The target is a transcriptional regulator of the Crp/Fnr family from Alphaproteobacteria. The site considered here is a largely hydrophobic surface formed by several helices and bordered by polar and charged residues.

The target sequence is: MRGGSVGMSQQQTIGSLAGCELLKGLPEAEVATLERRCTWRRFKNGEQVLDRNSDSRDVMFVVEGQVQIVNYSTSGREIAYATVRQGGYFGELAAIDGLPRSASAVAQGTCVLAQIAPQVFMDFVISRPEASMALLHRLAKIIRTCDERIMDLSTLGAVQRVYLELLRLAEADPVTPETWVIYPLPTQSNIAARASTTRETVARVISQLSQEGLVKKKGKSLYIWDRDALAIRADKLTTPELTPR

The starting design is a three-helix minibinder of 69 residues: SRRRRTPEEEELRREIREIAEEIVDAVVEGDRERGVELWNQALERLRRLGSGSPRALLRELLRILAARI

Predicted starting complex, target first:
Amino acid sequence: MRGGSVGMSQQQTIGSLAGCELLKGLPEAEVATLERRCTWRRFKNGEQVLDRNSDSRDVMFVVEGQVQIVNYSTSGREIAYATVRQGGYFGELAAIDGLPRSASAVAQGTCVLAQIAPQVFMDFVISRPEASMALLHRLAKIIRTCDERIMDLSTLGAVQRVYLELLRLAEADPVTPETWVIYPLPTQSNIAARASTTRETVARVISQLSQEGLVKKKGKSLYIWDRDALAIRADKLTTPELTPR
Amino acid sequence: SRRRRTPEEEELRREIREIAEEIVDAVVEGDRERGVELWNQALERLRRLGSGSPRALLRELLRILAARI
Repeated sequence: MRGGSVGMSQQQTIGSLAGCELLKGLPEAEVATLERRCTWRRFKNGEQVLDRNSDSRDVMFVVEGQVQIVNYSTSGREIAYATVRQGGYFGELAAIDGLPRSASAVAQGTCVLAQIAPQVFMDFVISRPEASMALLHRLAKIIRTCDERIMDLSTLGAVQRVYLELLRLAEADPVTPETWVIYPLPTQSNIAARASTTRETVARVISQLSQEGLVKKKGKSLYIWDRDALAIRADKLTTPELTPR
Repeated sequence: SRRRRTPEEEELRREIREIAEEIVDAVVEGDRERGVELWNQALERLRRLGSGSPRALLRELLRILAARI
């Protein structure tokens, strides 16, 4: 079994782990040591970074770009669980428990990832209480997000799921905090994958909300003018009411 | 049955389990500073136990966390 470097000249350090949230506050020498143990990979938009069926247990740090965590339904429809943005990481479950991958990952835009062996990741994390707590907090958030999506699929119609996904994507505008913005706005196909519905449903919902003046697309942004109104629609499980005569 | 745990080992394991529950409490409450302190306390007990591993502690924490959420 061969140890040592991968042997490819283009896999030497081409980026820095300094922006990785898990590594914040660590001495530069420790980060540099870890950087040298990474395999650096580039991916194009839409390229599969990690296959659920892979034997690999490596952990990936997102140095540039972002990655979407996905699985596929029995009909082949993509179901998106999470986005891992620059400074984040993924693939850690297989490193932690040694079990097969739980999901696939797809590059969104051009990505640079740092790939690290599972034992190297685990030894690094378990020796540092701050990193261990950060990992636990992230896993708790992932579990909660998955639980919410399971409940949504069990109890909500397609339109309500689109509303909820828009609310999940939105962040308060730093300049006018009463305004909420999705930026960059994902494609309608991507939103549909996240909401477990069709692109046509997403298009219809956004068009209707725009017609009603509740949202406005502007460049790569979708502005949400009345977040509370959207939340009410998302929360409403319409029960037939007795109509007065 | 061949190797029996001493009373000290049993107490250390009990303490580690109690600390693990508190670490999960800290995670759920978002209290990172308390979690770090508790983690250090757990590591100290693991060192004294000699046979425990931080990796096994992490797996146990994940099990407890998953059951609570």

In this design, binder helix 3 lays L58, L61, L62 and L65 across a target patch comprising I96, L135, L136, L139 and A140. Binder helices 1 and 2 meet the target between P129 and H137, while the binder's terminal I69 reaches target I143 and R144. Every structure and every effect on binding described here comes from computation, and none has been measured.

## Variant 1: L43F and L62M

Introducing L43F and L62M together leaves predicted binding about the same, so the starting design is retained. Binder position 43 only grazes the target as either leucine or phenylalanine. At position 62, methionine preserves leucine's contacts with target I96 and L139 but loses L136.

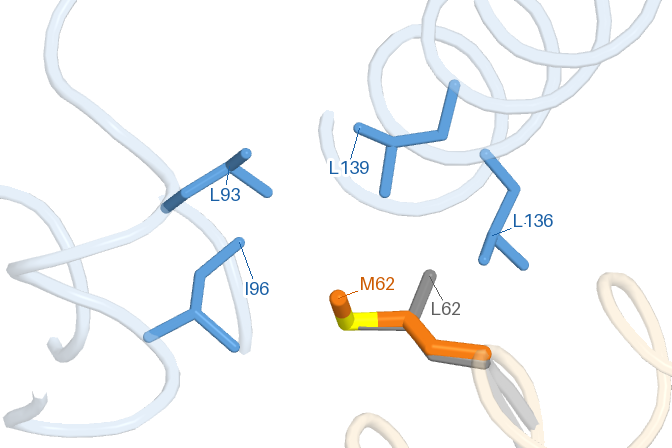
The L62M mutation, with the old side chain in gray, the new one in orange and target L93, I96, L136 and L139 in blue. Each close-up shows one of several predicted models, with close polar atoms joined by dashes; the discussion ignores those that don't recur across predictions.

## Variant 2: L62V

With L62V alone, predicted affinity rises, and this variant becomes the best design so far. The shorter valine touches only target L139, whereas leucine also reaches I96 and L136. Nearby, binder L58 exchanges its contact with target I96 for one with M122. A compact side chain may let helix 3 settle more comfortably, although the contacts themselves do not explain the gain.

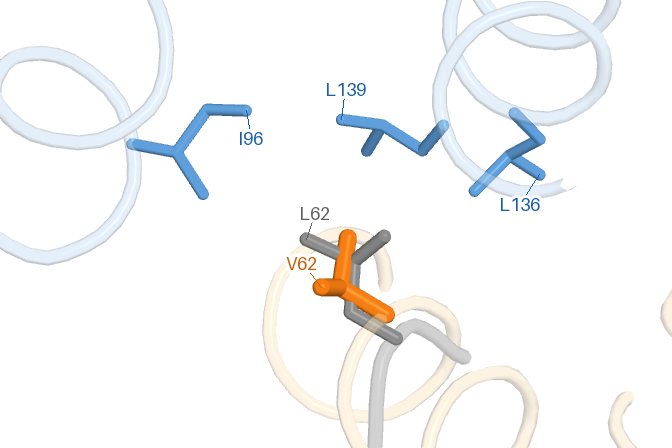
The L62V mutation beside target I96, L136 and L139.

## Variant 3: R32N and L58M

The combination of R32N and L58M is predicted to improve binding, and both mutations are carried forward. On binder helix 2, arginine's packing against target A134 and H137 gives way to a hydrogen bond from N32 to H137.

Methionine at position 58 keeps leucine's contacts with target M122, L135 and L136 and adds I96, I126 and S132. Binder V62 also gains target I96, while binder R55 loses M122. A long, flexible side chain plausibly follows this uneven hydrophobic surface more closely than a branched one, but this variant cannot separate the two mutations.

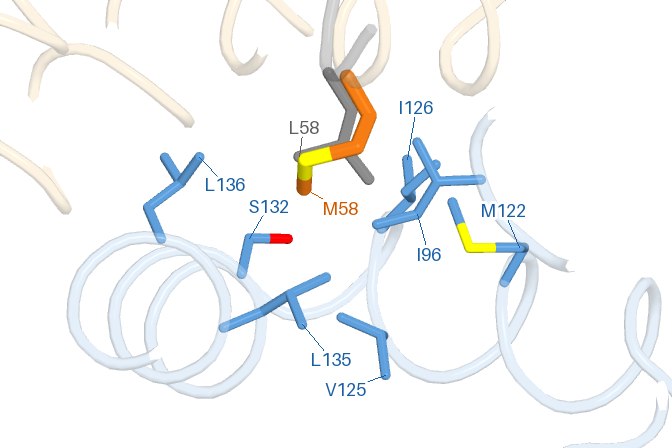
The L58M mutation among target I96, M122, I126, S132, L135 and L136.

## Variant 4: N32L

Predicted affinity is essentially unchanged by N32L, and asparagine stays. Leucine replaces the hydrogen bond to target H137 with packing against M133 and H137. Elsewhere, target M133 gains binder I23 and W39 but loses V27, W39 loses a hydrogen bond to the target backbone, and M58 loses target I96. These exchanges may roughly cancel, suggesting that the hydrogen bond at position 32 is replaceable.

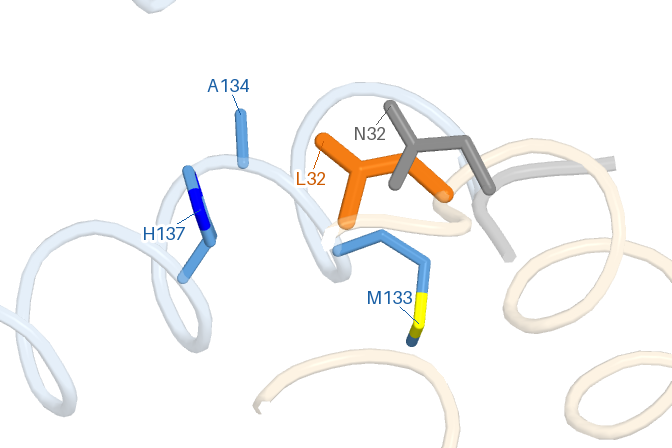
The N32L mutation near target M133, A134 and H137.

## Variant 5: R55H

The R55H variant is a better predicted binder and becomes the best design so far. Arginine at this helix 3 position forms a hydrogen bond to the backbone of target A95. Histidine bonds to the backbone of both A95 and I96 and also rests against M122. Its compact polar ring appears to suit a place where accessible backbone groups adjoin a hydrophobic side chain.

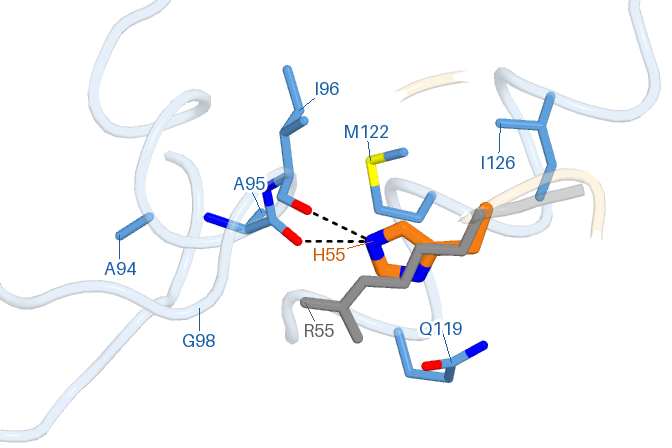
The R55H mutation with surrounding target residues, including A95, I96 and M122.

## Variant 6: L61F

Predicted binding is much weaker with L61F, which is discarded. Both leucine and phenylalanine lie against target L136, so the contacts offer no explanation for the loss. One possibility is that the larger, rigid ring fits poorly between binder helix 3 and the target.

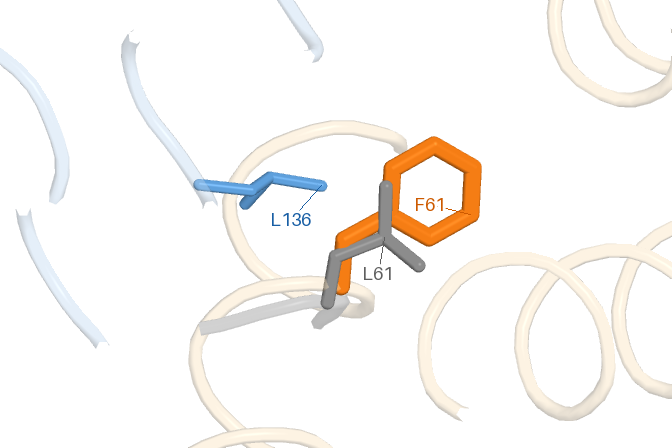
The L61F mutation next to target L136.

## Variant 7: P54F

The mutation P54F is predicted to impair binding severely, and proline is kept. Either residue contacts target I126, but with phenylalanine, binder H55 loses its hydrogen bonds to the backbone of target A95 and I96, and binder M58 loses I126. Proline's small ring and restricted backbone may position this part of helix 3 so that its neighbours can engage the target.

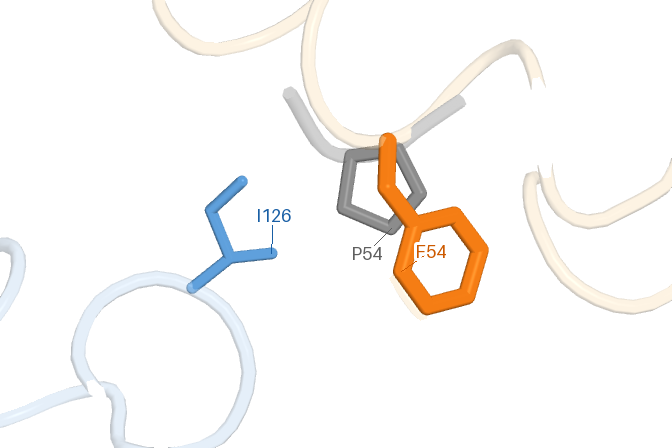
The P54F mutation next to target I126.

## Variant 8: V36I and R59A

Together, V36I and R59A make little difference to predicted affinity, and neither is adopted. Isoleucine on binder helix 2 meets target P129 and E130, just as valine does. Alanine on helix 3 gives up arginine's packing against target I96 and D97, only brushing I96, and binder M58 loses target I126. The arginine contacts therefore seem dispensable, unless V36I compensates for their loss.

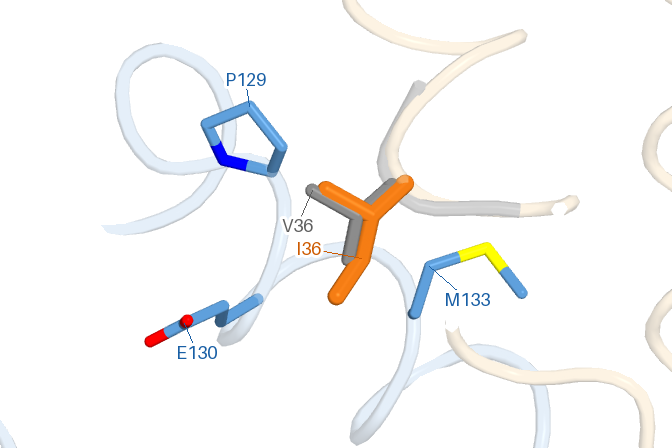
The V36I mutation beside target P129, E130 and M133.

## Variant 9: H55W

Predicted affinity falls with H55W, so histidine remains. Tryptophan spreads over target P118, Q119, M122 and I126 and forms a hydrogen bond to D123, while binder R59 gains one to the backbone of target I96. However, histidine's own bonds to the A95 and I96 backbone disappear. Broader coverage apparently does not make up for those specific polar contacts.

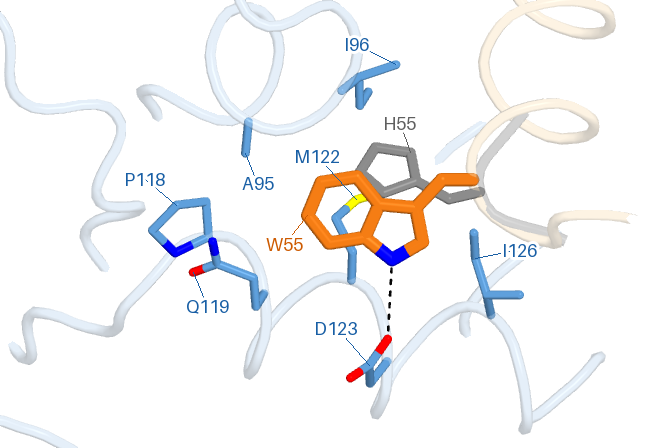
The H55W mutation among target A95, I96, P118, Q119, M122, D123 and I126.

## Variant 10: I69S

The I69S variant is a poorer predicted binder and is set aside. Isoleucine, in the loop that ends the binder, lies against target A140, I143 and R144, whereas serine reaches only I143. Binder M58 also loses target I126. The small polar side chain probably covers too little of this helix, where even an arginine offers a nonpolar stem for packing.

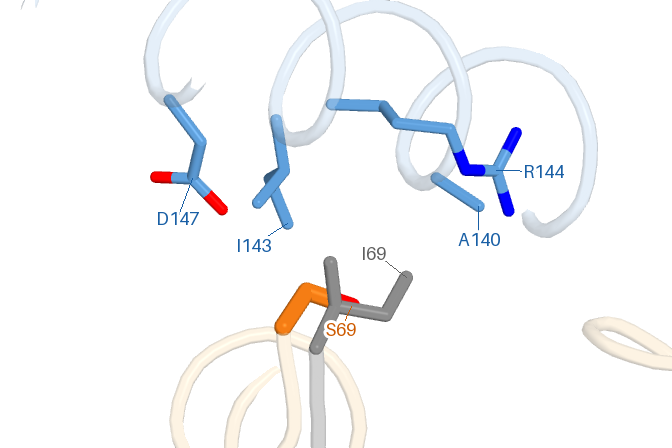
The I69S mutation near target A140, I143, R144 and D147.

## Variant 11: V28E and L43H

When V28E and L43H are combined, predicted affinity is lower, and neither is kept. Both positions stay at the fringe of the interface, 28 near target R144 and 43 near target I126. The contacts change elsewhere: binder W39 trades its hydrogen bond to the target I126 backbone for one to S132 and gains contact with S127, while binder H55 loses its bond to target A95. Replacing hydrophobic residues with polar ones may shift the binder's helices, although neither mutation can be singled out.

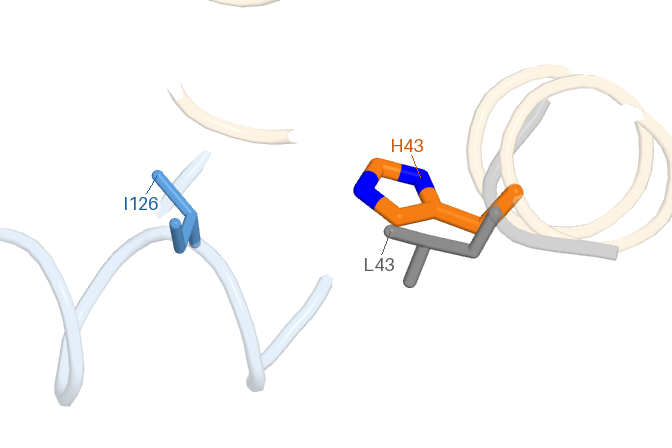
The L43H mutation near target I126.

## Variant 12: A26H

With A26H, predicted affinity falls sharply, and alanine is retained. This helix 1 position makes only marginal contact with target H137 before and after. Binder I23 and V36 even gain contacts with target M133, and the backbone of binder V28 gains a hydrogen bond to target R144. These additions do not account for the loss, which may instead reflect crowding within the binder.

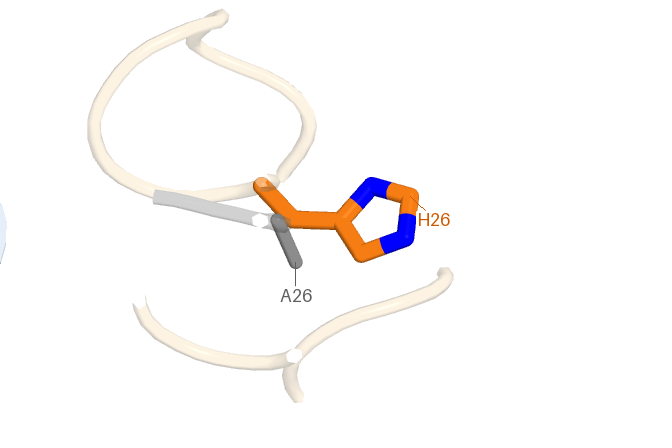
The A26H mutation, with no target residue close enough to be drawn.

## Variant 13: A26I

The A26I variant is a far poorer predicted binder and is not carried forward. Isoleucine, like alanine, scarcely reaches target H137. Binder V27 loses target M133, binder W39 loses its packing against target I126, and binder H55 gives up its bond to target A95 while gaining D123 and I126. Since a polar ring and a branched hydrocarbon both fare badly, size is the likely constraint at position 26.

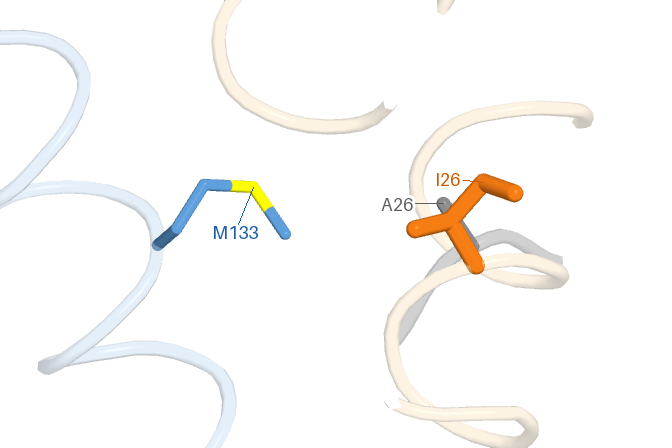
The A26I mutation near target M133.

## Variant 14: M58L

The reversion M58L weakens predicted binding, so methionine stays. Leucine keeps target M122 and L135 but loses I96, I126, S132 and L136, and binder W39 also loses its packing against I126. By isolating position 58, this variant supports the inference that methionine's reach contributes to the gain in variant 3. The separate effect of R32N remains unknown.

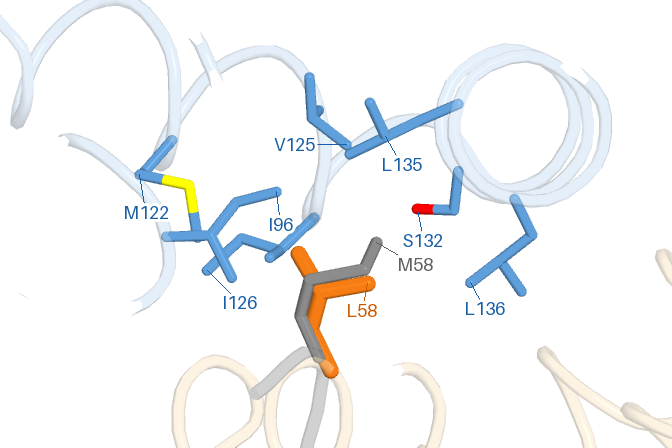
The M58L mutation among target I96, M122, I126, S132, L135 and L136.

## Variant 15: P54R and H55F

Pairing P54R with H55F is predicted to impair binding, and the best design so far is unchanged. Arginine maintains proline's contact with target I126. Phenylalanine touches target Q119 and M122, but its ring cannot form histidine's hydrogen bonds to the target backbone. Binder M58 loses target S132 and L136, while binder W39 gains L136. The result agrees with variants 7 and 9, though the loss cannot be assigned to either mutation alone.

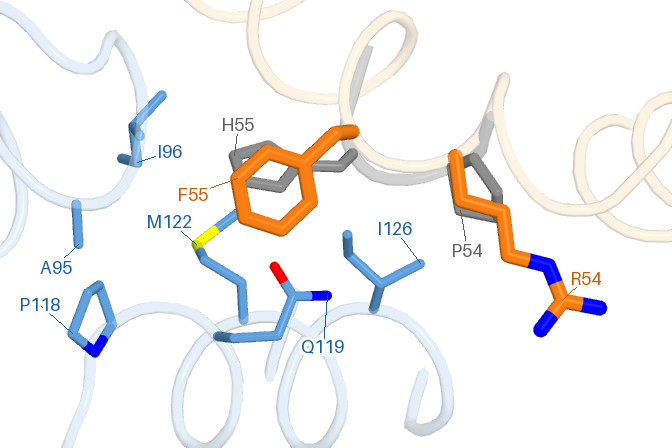
The H55F and P54R mutations with target A95, I96, P118, Q119, M122 and I126.

## The final design and its interface

The best design overall carries R32N, R55H, L58M and L62V: SRRRRTPEEEELRREIREIAEEIVDAVVEGDNERGVELWNQALERLRRLGSGSPHALMRELVRILAARI

Its predicted binding is much stronger than that of the starting design, and its interface is modelled with confidence.

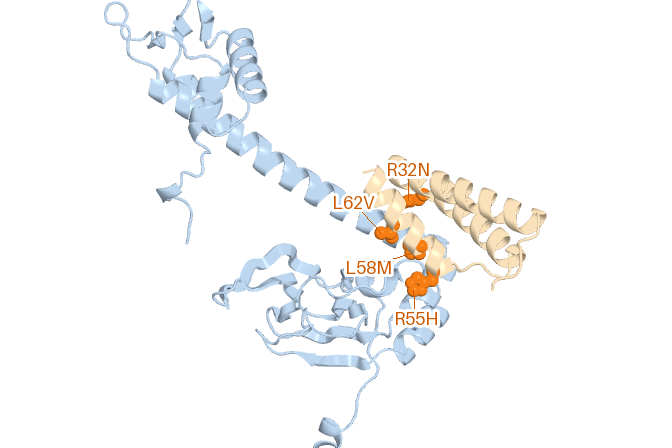
The whole final complex, with the target in pale blue, the binder in pale orange and the side chains that differ from the start as orange spheres.

Against this target, the predictions favor a hydrophobic face on binder helix 3 with carefully sized side chains. Position 58 suits a flexible methionine that spans the surface from target I96 to L136, position 61 a leucine against L136, and position 62 a compact valine beside I96 and L139. Binder L65 and a hydrophobic I69 extend this face towards target A140 and I143. At the other end, the preferred arrangement is proline at 54 followed by histidine at 55, which bonds to the backbone of target A95 and I96.

Binder V27, V36 and W39 supply the flanking contacts, although none is varied on its own, and position 32 accepts either asparagine or leucine beside target H137. The predictions disfavor phenylalanine at 54 or 61, tryptophan at 55, serine at 69, the polar pair of E28 and H43, and bulky replacements for alanine at 26. Overall, they favor side chains that fit the available space and preserve their neighbours' contacts over those that simply touch more of the target.